The target is a calcineurin-like phosphoesterase domain-containing protein, with the sequence: MQFVTSDTHFFHSDLLGIDNFAPRPFPDVATMNQTIIDNWNARVGEHDIVYHLGDIALYFTRPPRKSYEAVYEVLCQLNGRLELVKGNHDSRALFKYLDAHNFMVDGHAKFTFHDVGILLKYDHRQYYLTHYPMMLGIAPQIVNLHGHIHHYSVPTKENINVGVDAPEMAFLHPQPAFGTPITFAEVEEIIAQKTAALAKQN

The starting binder is a nanobody, numbered sequentially along its chain: EVQLVESGGGLVQAGGSLRLSCAASGSIGSVLFSRWYRQAPGKQRELVASIFSSGNIYYVDSVKGRFTISRDNAENTLYLQMNSLKPEDTAVYYCWDLYEGDTPTEYWGQGTQVTVSS

Predicted structure:
Amino acid sequence: MQFVTSDTHFFHSDLLGIDNFAPRPFPDVATMNQTIIDNWNARVGEHDIVYHLGDIALYFTRPPRKSYEAVYEVLCQLNGRLELVKGNHDSRALFKYLDAHNFMVDGHAKFTFHDVGILLKYDHRQYYLTHYPMMLGIAPQIVNLHGHIHHYSVPTKENINVGVDAPEMAFLHPQPAFGTPITFAEVEEIIAQKTAALAKQN
Amino acid sequence: EVQLVESGGGLVQAGGSLRLSCAASGSIGSVLFSRWYRQAPGKQRELVASIFSSGNIYYVDSVKGRFTISRDNAENTLYLQMNSLKPEDTAVYYCWDLYEGDTPTEYWGQGTQVTVSS
Repeated sequence: MQFVTSDTHFFHSDLLGIDNFAPRPFPDVATMNQTIIDNWNARVGEHDIVYHLGDIALYFTRPPRKSYEAVYEVLCQLNGRLELVKGNHDSRALFKYLDAHNFMVDGHAKFTFHDVGILLKYDHRQYYLTHYPMMLGIAPQIVNLHGHIHHYSVPTKENINVGVDAPEMAFLHPQPAFGTPITFAEVEEIIAQKTAALAKQN
Repeated sequence: EVQLVESGGGLVQAGGSLRLSCAASGSIGSVLFSRWYRQAPGKQRELVASIFSSGNIYYVDSVKGRFTISRDNAENTLYLQMNSLKPEDTAVYYCWDLYEGDTPTEYWGQGTQVTVSS
């Protein structure tokens, strides 16, 4: 099965509490990380694919290798193969470390890296998977799945925020537990509900 | 080069216990992490448990509370203690090590059969 998520921000202590751009109500980083891992693994199986659209972690250590090792261990605990789109907080050094410590799952690498994004043709849609929200022009059946903007949403039916903080998650019933990657069927439900919500506004 | 050899498999009744061992030999280096996998007939190989060089441990939900992964670094041996065995646990169990190096190298054991009768 294929899933999509974004902006997990593993280790990001500045998000703990309420006075920030993406509040996460956890007592510490370890609890936040474990909650995301548990909720991810409750749905995603070992043989599944997860498209992560960037900002995997924010963690600084001296020496920097300690942060890369810690992030690597978290990502290795996540079920599935990870298709990683680079976000604005994802360093080249982190991605180099992950690639240098890569391994095989069912004949495919655990980590696959994308600088800009991924085009998927799935169930008669063209999904553009990017970190930043993108203007796609006049192209019916094209949908942009993105992260970056956390609790904000682009006011169009074609731009879907799939980040763990995204207001779009509230269109799902039941709403997935925090940090749970969503299916493309759930993306289509979000599109339908968001379209209806936008139509009610005018 | 590293060789991994599993032992401790066998036939056991439901509710029983087994302890699997995986002994590493050869040019043993620094282990990044180790895993147990299992493969039931006609099914895909699945992860059972992971242990990292940091000491962090992960279990899949189906074995949580029943299985315990451990490693004896002095003996270069990975263990899986399997308690409260169910017929669904019947599989060939494989150990897996990932070794640090210029290019990380994975090694697989040849597997040991575990059969749980009802």

The site combines helices and loops. The nanobody's CDR2 lies against a target helix bearing Glu73, Cys76 and Gln77, and also reaches target Asn41. CDR1 and CDR3 gather around target His101 and Phe103, while framework residues Gln44 and Arg45 meet target His47. All structures and binding effects described here are computed, not measured at the bench. Each step mutates the best design so far, called the reference, and is compared with it.

## Step 1: Phe52Lys

Binder Phe52, in CDR2, rests against target Glu73, Cys76 and Gln77. With lysine in its place, the nanobody is predicted to bind far more weakly, and the mutation is dropped. No reliable bound arrangement emerges. Lysine could in principle pair with Glu73, but a flexible, charged chain probably cannot replace a broad ring lying on the helix.

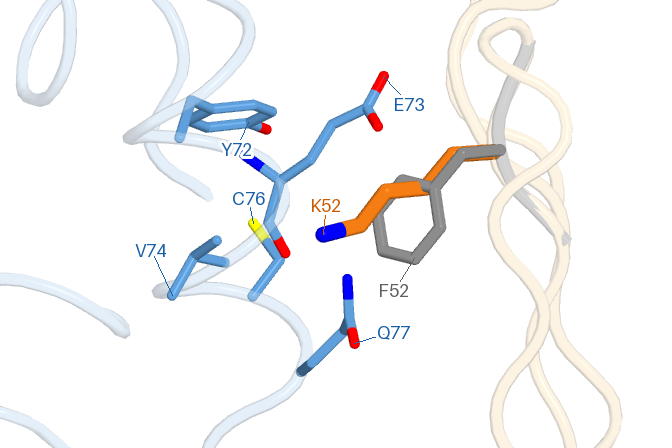
Phe52Lys beside target Glu73, Cys76 and Gln77, with the old side chain gray, the new one orange and target residues blue. These views use one predicted model apiece and draw its polar contacts as dashes; the text follows the consensus of the predictions, so the two can differ.

## Step 2: Arg35Met

In CDR1, Arg35 hydrogen-bonds to the backbone of target Cys76 and leans on target Phe103. Methionine brings a large predicted loss, so the reference stands. The variant cannot be placed on the target with confidence. Methionine keeps a long nonpolar chain but lacks both charge and hydrogen-bond donors, suggesting that the polar tip matters.

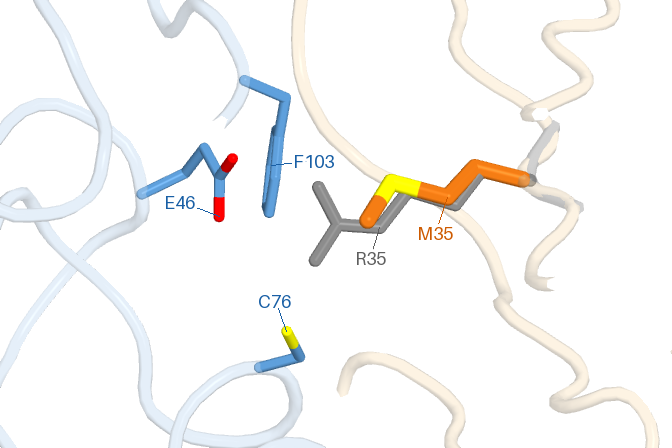
Arg35Met with target Glu46, Cys76 and Phe103.

## Step 3: Phe52His

Histidine now replaces the phenyl ring that covers target Glu73, Cys76 and Gln77. The result is a much poorer predicted binder and is set aside. Its position on the target is uncertain. Histidine is flat and aromatic, but perhaps too small and polar for this patch.

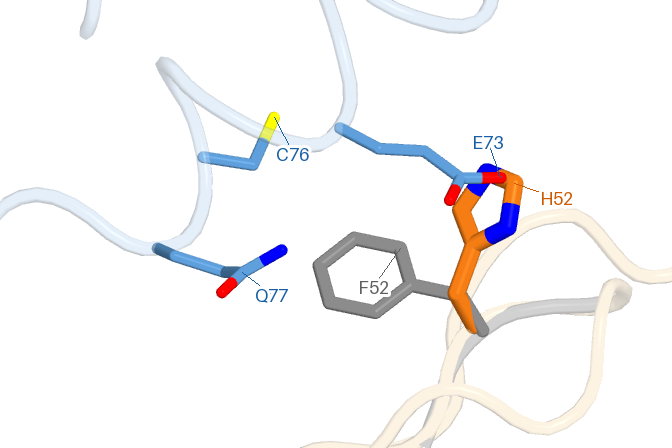
Phe52His with target Glu73, Cys76 and Gln77.

## Step 4: Tyr58Arg and Glu100Asp

Tyr58 in CDR2 hydrogen-bonds to target Asn41 and lies against target Gln77, while Glu100 in CDR3 has no consistent partner. When they become arginine and aspartate, predicted binding is reduced, and neither is kept. Arg58 still touches Gln77 but loses the bond to Asn41, and Asp100 gains one to target His101. The loss at position 58 may outweigh that gain, though the paired mutations cannot be judged separately.

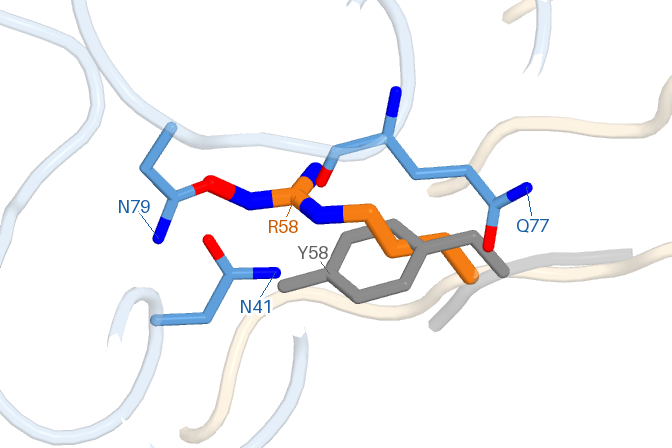
Tyr58Arg with target Asn41, Gln77 and Asn79.

## Step 5: Phe52Pro

This mutation puts proline where Phe52 meets target Glu73, Cys76 and Gln77. The variant is predicted to bind much more weakly and is discarded. It yields no dependable model of the complex. Proline has little reach and no backbone NH, so it may both uncover the target helix and distort CDR2.

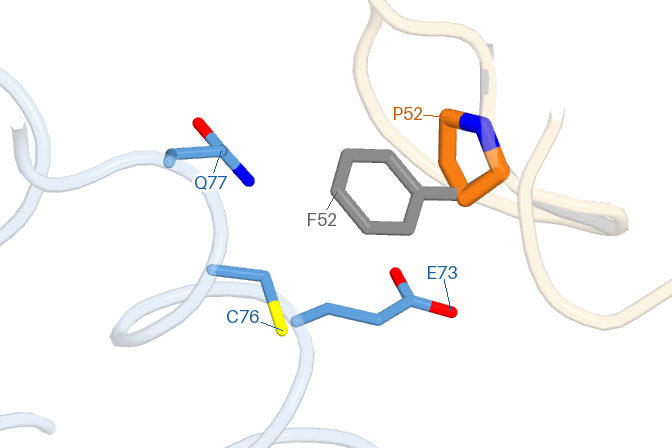
Phe52Pro with target Glu73, Cys76 and Gln77.

## Step 6: Asn56Ala and Glu106Gln

Asn56 in CDR2 hydrogen-bonds to target Glu73, and Glu106 in CDR3 only grazes target Met104. Changing them to alanine and glutamine gives a predicted gain, and this design becomes the reference. Ala56 hardly reaches Glu73, Gln106 hydrogen-bonds to the Met104 backbone, and binder Arg35 acquires a salt bridge with target Glu46. The Asn56 bond appears dispensable, perhaps because binder Ser54 also engages Glu73. Either mutation, or both, could account for the gain.

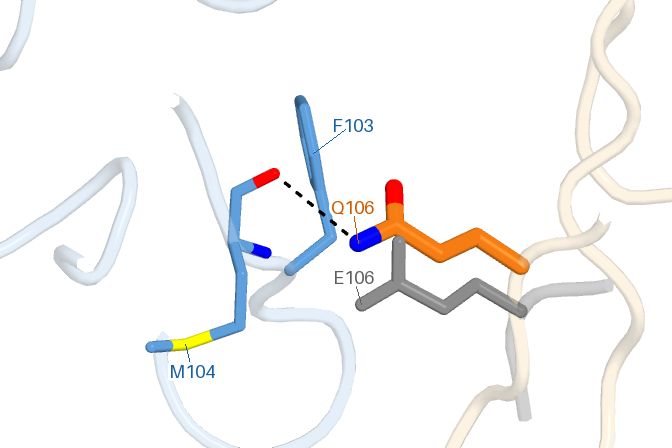
Glu106Gln with target Phe103 and Met104.

## Step 7: Leu32Tyr and Phe52Tyr

Tyrosines replace CDR1 Leu32, which contacts target His101, and Phe52, which sits on target Glu73, Cys76 and Gln77. Predicted binding is essentially unchanged, so the reference stays. Tyr32 touches target Tyr72 as well as His101. Tyr52 lies on Cys76 and Gln77 and hydrogen-bonds to the Cys76 backbone. Meanwhile binder Arg35 loses its own bond to that backbone, and binder Phe33 and Pro104 each give up a contact. The gains and losses seem to cancel.

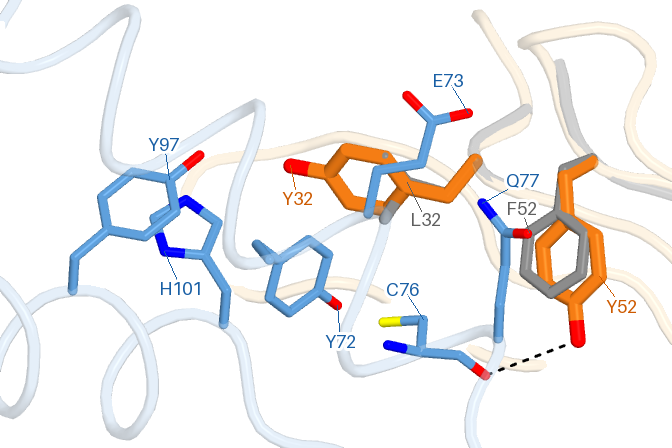
Phe52Tyr and Leu32Tyr with target Tyr72, Glu73, Cys76, Gln77 and His101.

## Step 8: Thr103Gly

Binder Thr103, in CDR3, makes no lasting contact with the target. With glycine there, the nanobody is predicted to bind more tightly, and the mutation is carried forward. Gly103 merely brushes target Ala100, but binder Glu100 now lies against target His101 and hydrogen-bonds to it, while binder Phe33 leaves target Tyr72. The benefit is probably indirect: glycine allows backbone angles that may let the loop settle more favorably.

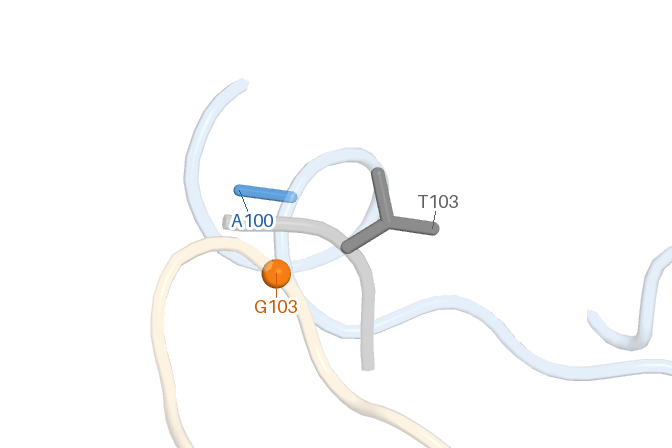
Thr103Gly with target Ala100.

## Step 9: Leu32Arg and Phe52Tyr

Leu32, next to target His101, becomes arginine, while Phe52, on target Glu73, Cys76 and Gln77, becomes tyrosine. Predicted binding is sharply reduced, and the pair is rejected. No convincing complex is obtained. Since Tyr52 was tolerated alongside Tyr32, suspicion falls on placing a charge at position 32, although Arg32 is not tested alone.

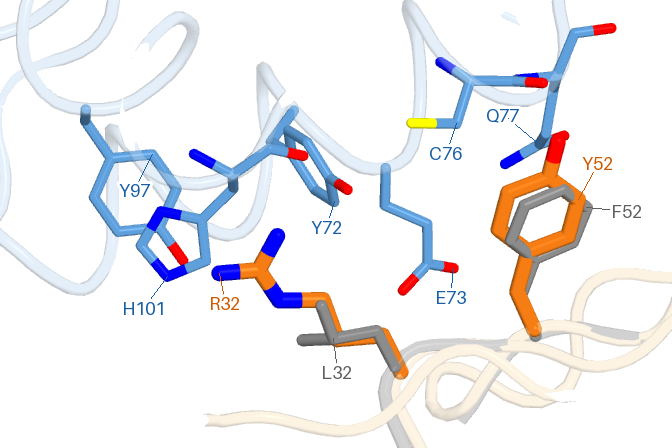
Phe52Tyr and Leu32Arg with target Tyr72, Glu73, Cys76, Gln77 and His101.

## Step 10: Phe52His

Histidine is tried at position 52 of the current reference, where phenylalanine still covers target Glu73, Cys76 and Gln77. Once again there is a large predicted loss, and Phe52 stays. The binding mode is unresolved, as in step 3. The mutations adopted since then apparently cannot compensate for a smaller, more polar ring.

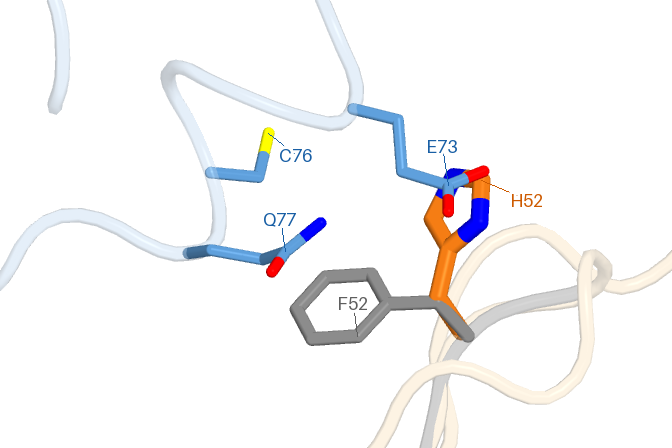
Phe52His with target Glu73, Cys76 and Gln77.

## Step 11: Arg35Lys

By now Arg35 makes only glancing contact with target Cys76 and Phe103. Lysine leaves predicted binding about where it was, and the reference keeps arginine. Lys35 forms a salt bridge with target Glu46, which binder Tyr37 also contacts. Offsetting this, binder Glu100 loses a salt bridge with target Arg65, and binder Phe33 and Phe52 each lose a contact. Together with the methionine result, obtained on an earlier design, this suggests that positive charge matters more here than exact shape.

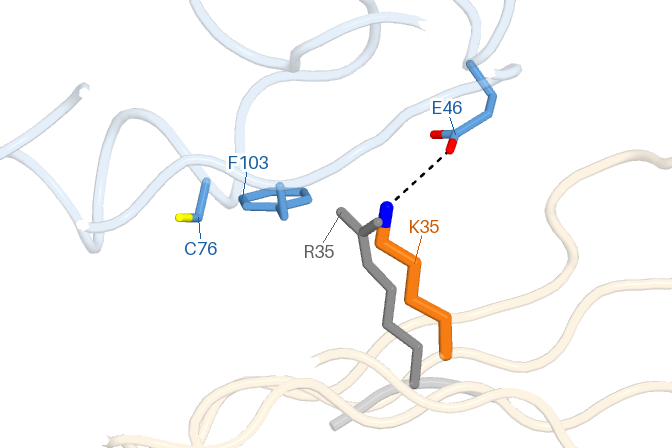
Arg35Lys with target Glu46, Cys76 and Phe103.

## Step 12: Phe33Gly and Ser54Arg

Phe33 in CDR1 spans target Cys76 and Phe103, and Ser54 in CDR2 hydrogen-bonds to target Glu73. Substituting glycine and arginine makes a far poorer predicted binder, which goes no further. It has no well-defined placement on the target. Removing the ring probably leaves a gap, and arginine may be too long for the space beside Glu73 despite its complementary charge. Either could be responsible.

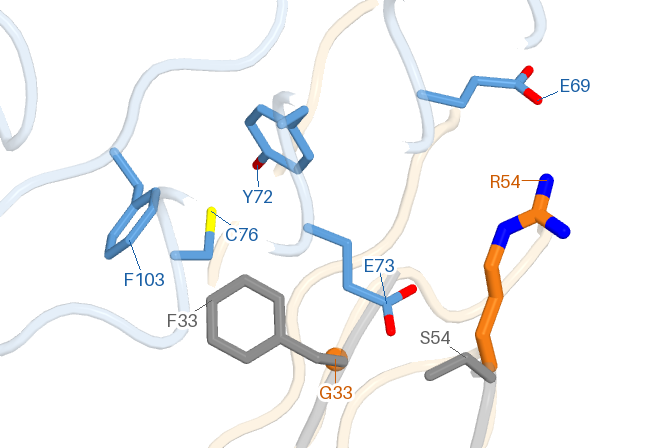
Ser54Arg and Phe33Gly with target Tyr72, Glu73, Cys76 and Phe103.

## Step 13: Leu98Glu

Leu98 in CDR3 presses against target Phe103, as do binder Phe33 and Trp96. The glutamate variant is predicted to bind far more weakly, so leucine is retained. No trustworthy bound structure results. A carboxylate in this nonpolar cluster would likely shed water without finding a partner to repay the cost.

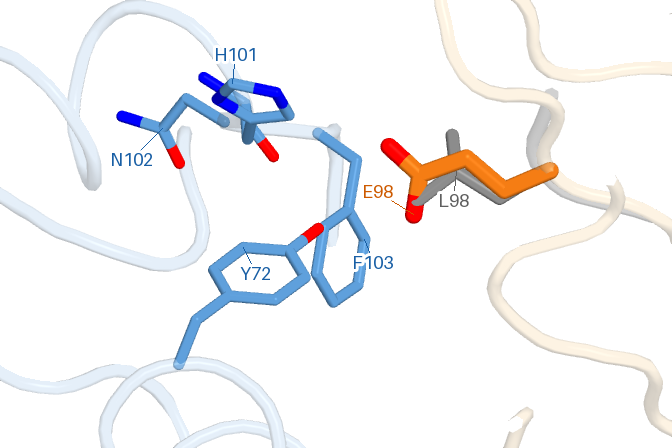
Leu98Glu with target Tyr72, His101, Asn102 and Phe103.

## Step 14: Leu98Ile and Pro104Trp

Two CDR3 residues change together: Leu98, on target Phe103, to isoleucine, and Pro104, on target Ala100 and His101, to tryptophan. The outcome is a predicted loss, and both are dropped. Ile98 still meets Phe103. Trp104 contacts a different patch, target Asn102, Met104 and Ala109, and hydrogen-bonds to the backbone of target Asp99. Binder Glu100 loses its bond to His101, and binder Tyr58 switches its bond from target Asn79 to Asn41. The bulky ring may shift the nanobody, though isoleucine's different branching could also contribute.

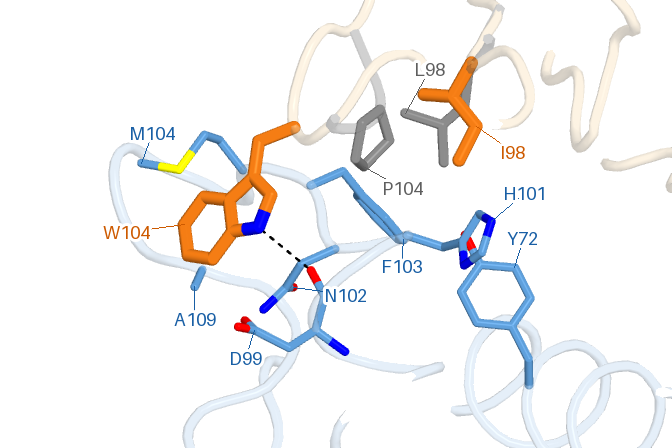
Pro104Trp and Leu98Ile with target Asp99, His101, Asn102, Phe103, Met104 and Ala109.

## Step 15: Phe52Leu

Leucine takes the place of the ring lying across target Glu73, Cys76 and Gln77. Predicted binding is greatly reduced, and the reference is unchanged. The variant's fit to the target remains uncertain. Hydrophobicity alone seems insufficient, as only the broad, flat rings of phenylalanine and tyrosine have been tolerated here.

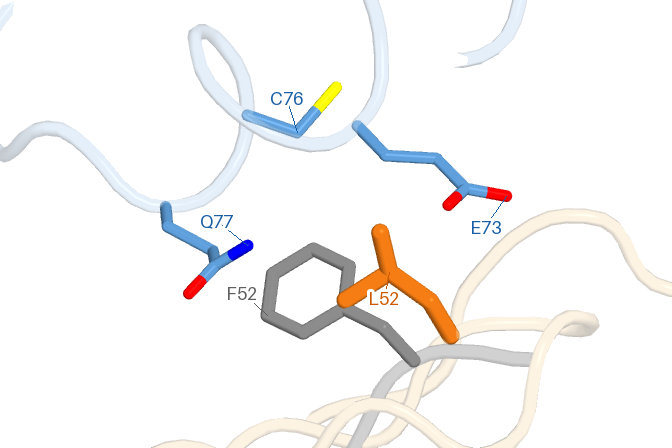
Phe52Leu with target Glu73, Cys76 and Gln77.

## Step 16: Ala56Asn and Gln106Glu

These mutations reverse step 6. Beforehand, Ala56 lightly touches target Glu73 and Gln77, and Gln106 hydrogen-bonds to the backbone of target Met104. The reverted design is a poorer predicted binder, so Ala56 and Gln106 remain. Asn56 regains its bond to Glu73, Glu106 both touches Met104 and bonds to its backbone, and binder Tyr58 trades its bond to target Asn79 for one to Asn41. The result agrees with step 6, but these contacts do not explain it.

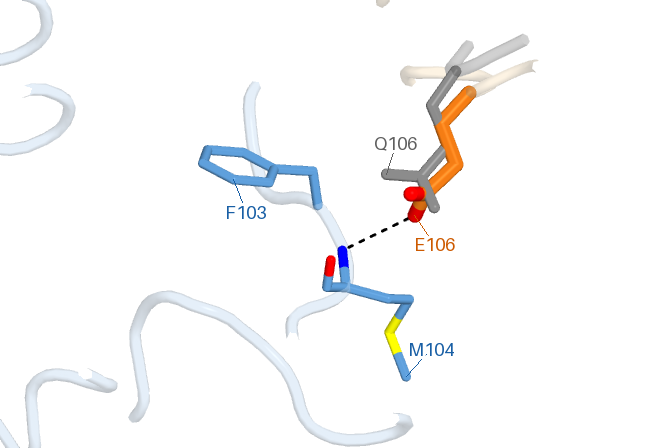
Gln106Glu with target Phe103 and Met104.

## Step 17: Pro104Val

Binder Pro104 lies against target Ala100 and His101. With valine alone substituted, predicted binding is improved, and the variant becomes the reference. Val104 keeps the His101 contact, and over in CDR2, Ser53 gains a hydrogen bond to target Glu73. A compact nonpolar side chain without proline's backbone constraint may let the nanobody seat better.

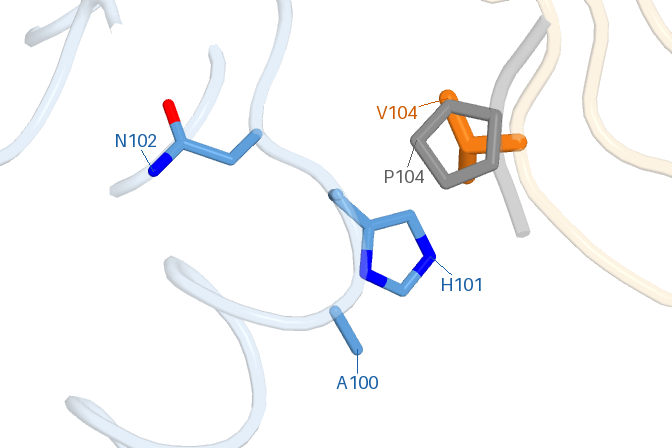
Pro104Val with target Ala100, His101 and Asn102.

## The final design

The best design overall carries Asn56Ala, Thr103Gly, Pro104Val and Glu106Gln. It is predicted to bind far more tightly than the starting nanobody, with a confidently modelled interface.

Its sequence is: EVQLVESGGGLVQAGGSLRLSCAASGSIGSVLFSRWYRQAPGKQRELVASIFSSGAIYYVDSVKGRFTISRDNAENTLYLQMNSLKPEDTAVYYCWDLYEGDGVTQYWGQGTQVTVSS

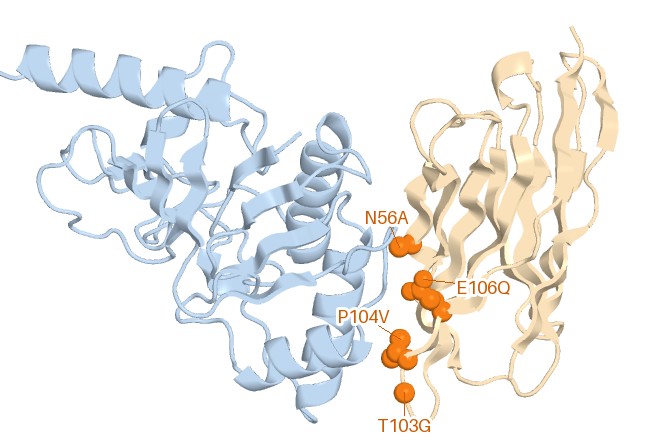
The whole final complex, with the target pale blue, the binder pale orange and side chains that differ from the start as orange spheres.

## What this target wants

The predictions favor a nonpolar core, with binder Phe33, Trp96 and Leu98 around target Phe103 and a broad aromatic ring at binder position 52 over target Glu73, Cys76 and Gln77. Phenylalanine serves there, and tyrosine was tolerated in one pairing. Binder position 35, near target Glu46, appears to need a positive side chain.

Polar contacts surround this core in the final model. Binder Ser53 and Ser54 bond to target Glu73, Tyr58 to target Asn79, and Glu100 to target Arg65 and His101. In the framework, Tyr37 and Leu47 meet target Glu46, while Gln44 and Arg45 meet target His47. The predictions also favor glycine at binder position 103, valine at 104, and Ala56 paired with Gln106.

They argue against lysine, histidine, proline or leucine at binder position 52, methionine at 35 and glutamate at 98. Arg32, Gly33, Arg54, Arg58 and Trp104 are also suspect, though each was tried only alongside another mutation. Extra contacts alone do not ensure a predicted gain: here the favored designs keep the core intact and use small residues around it.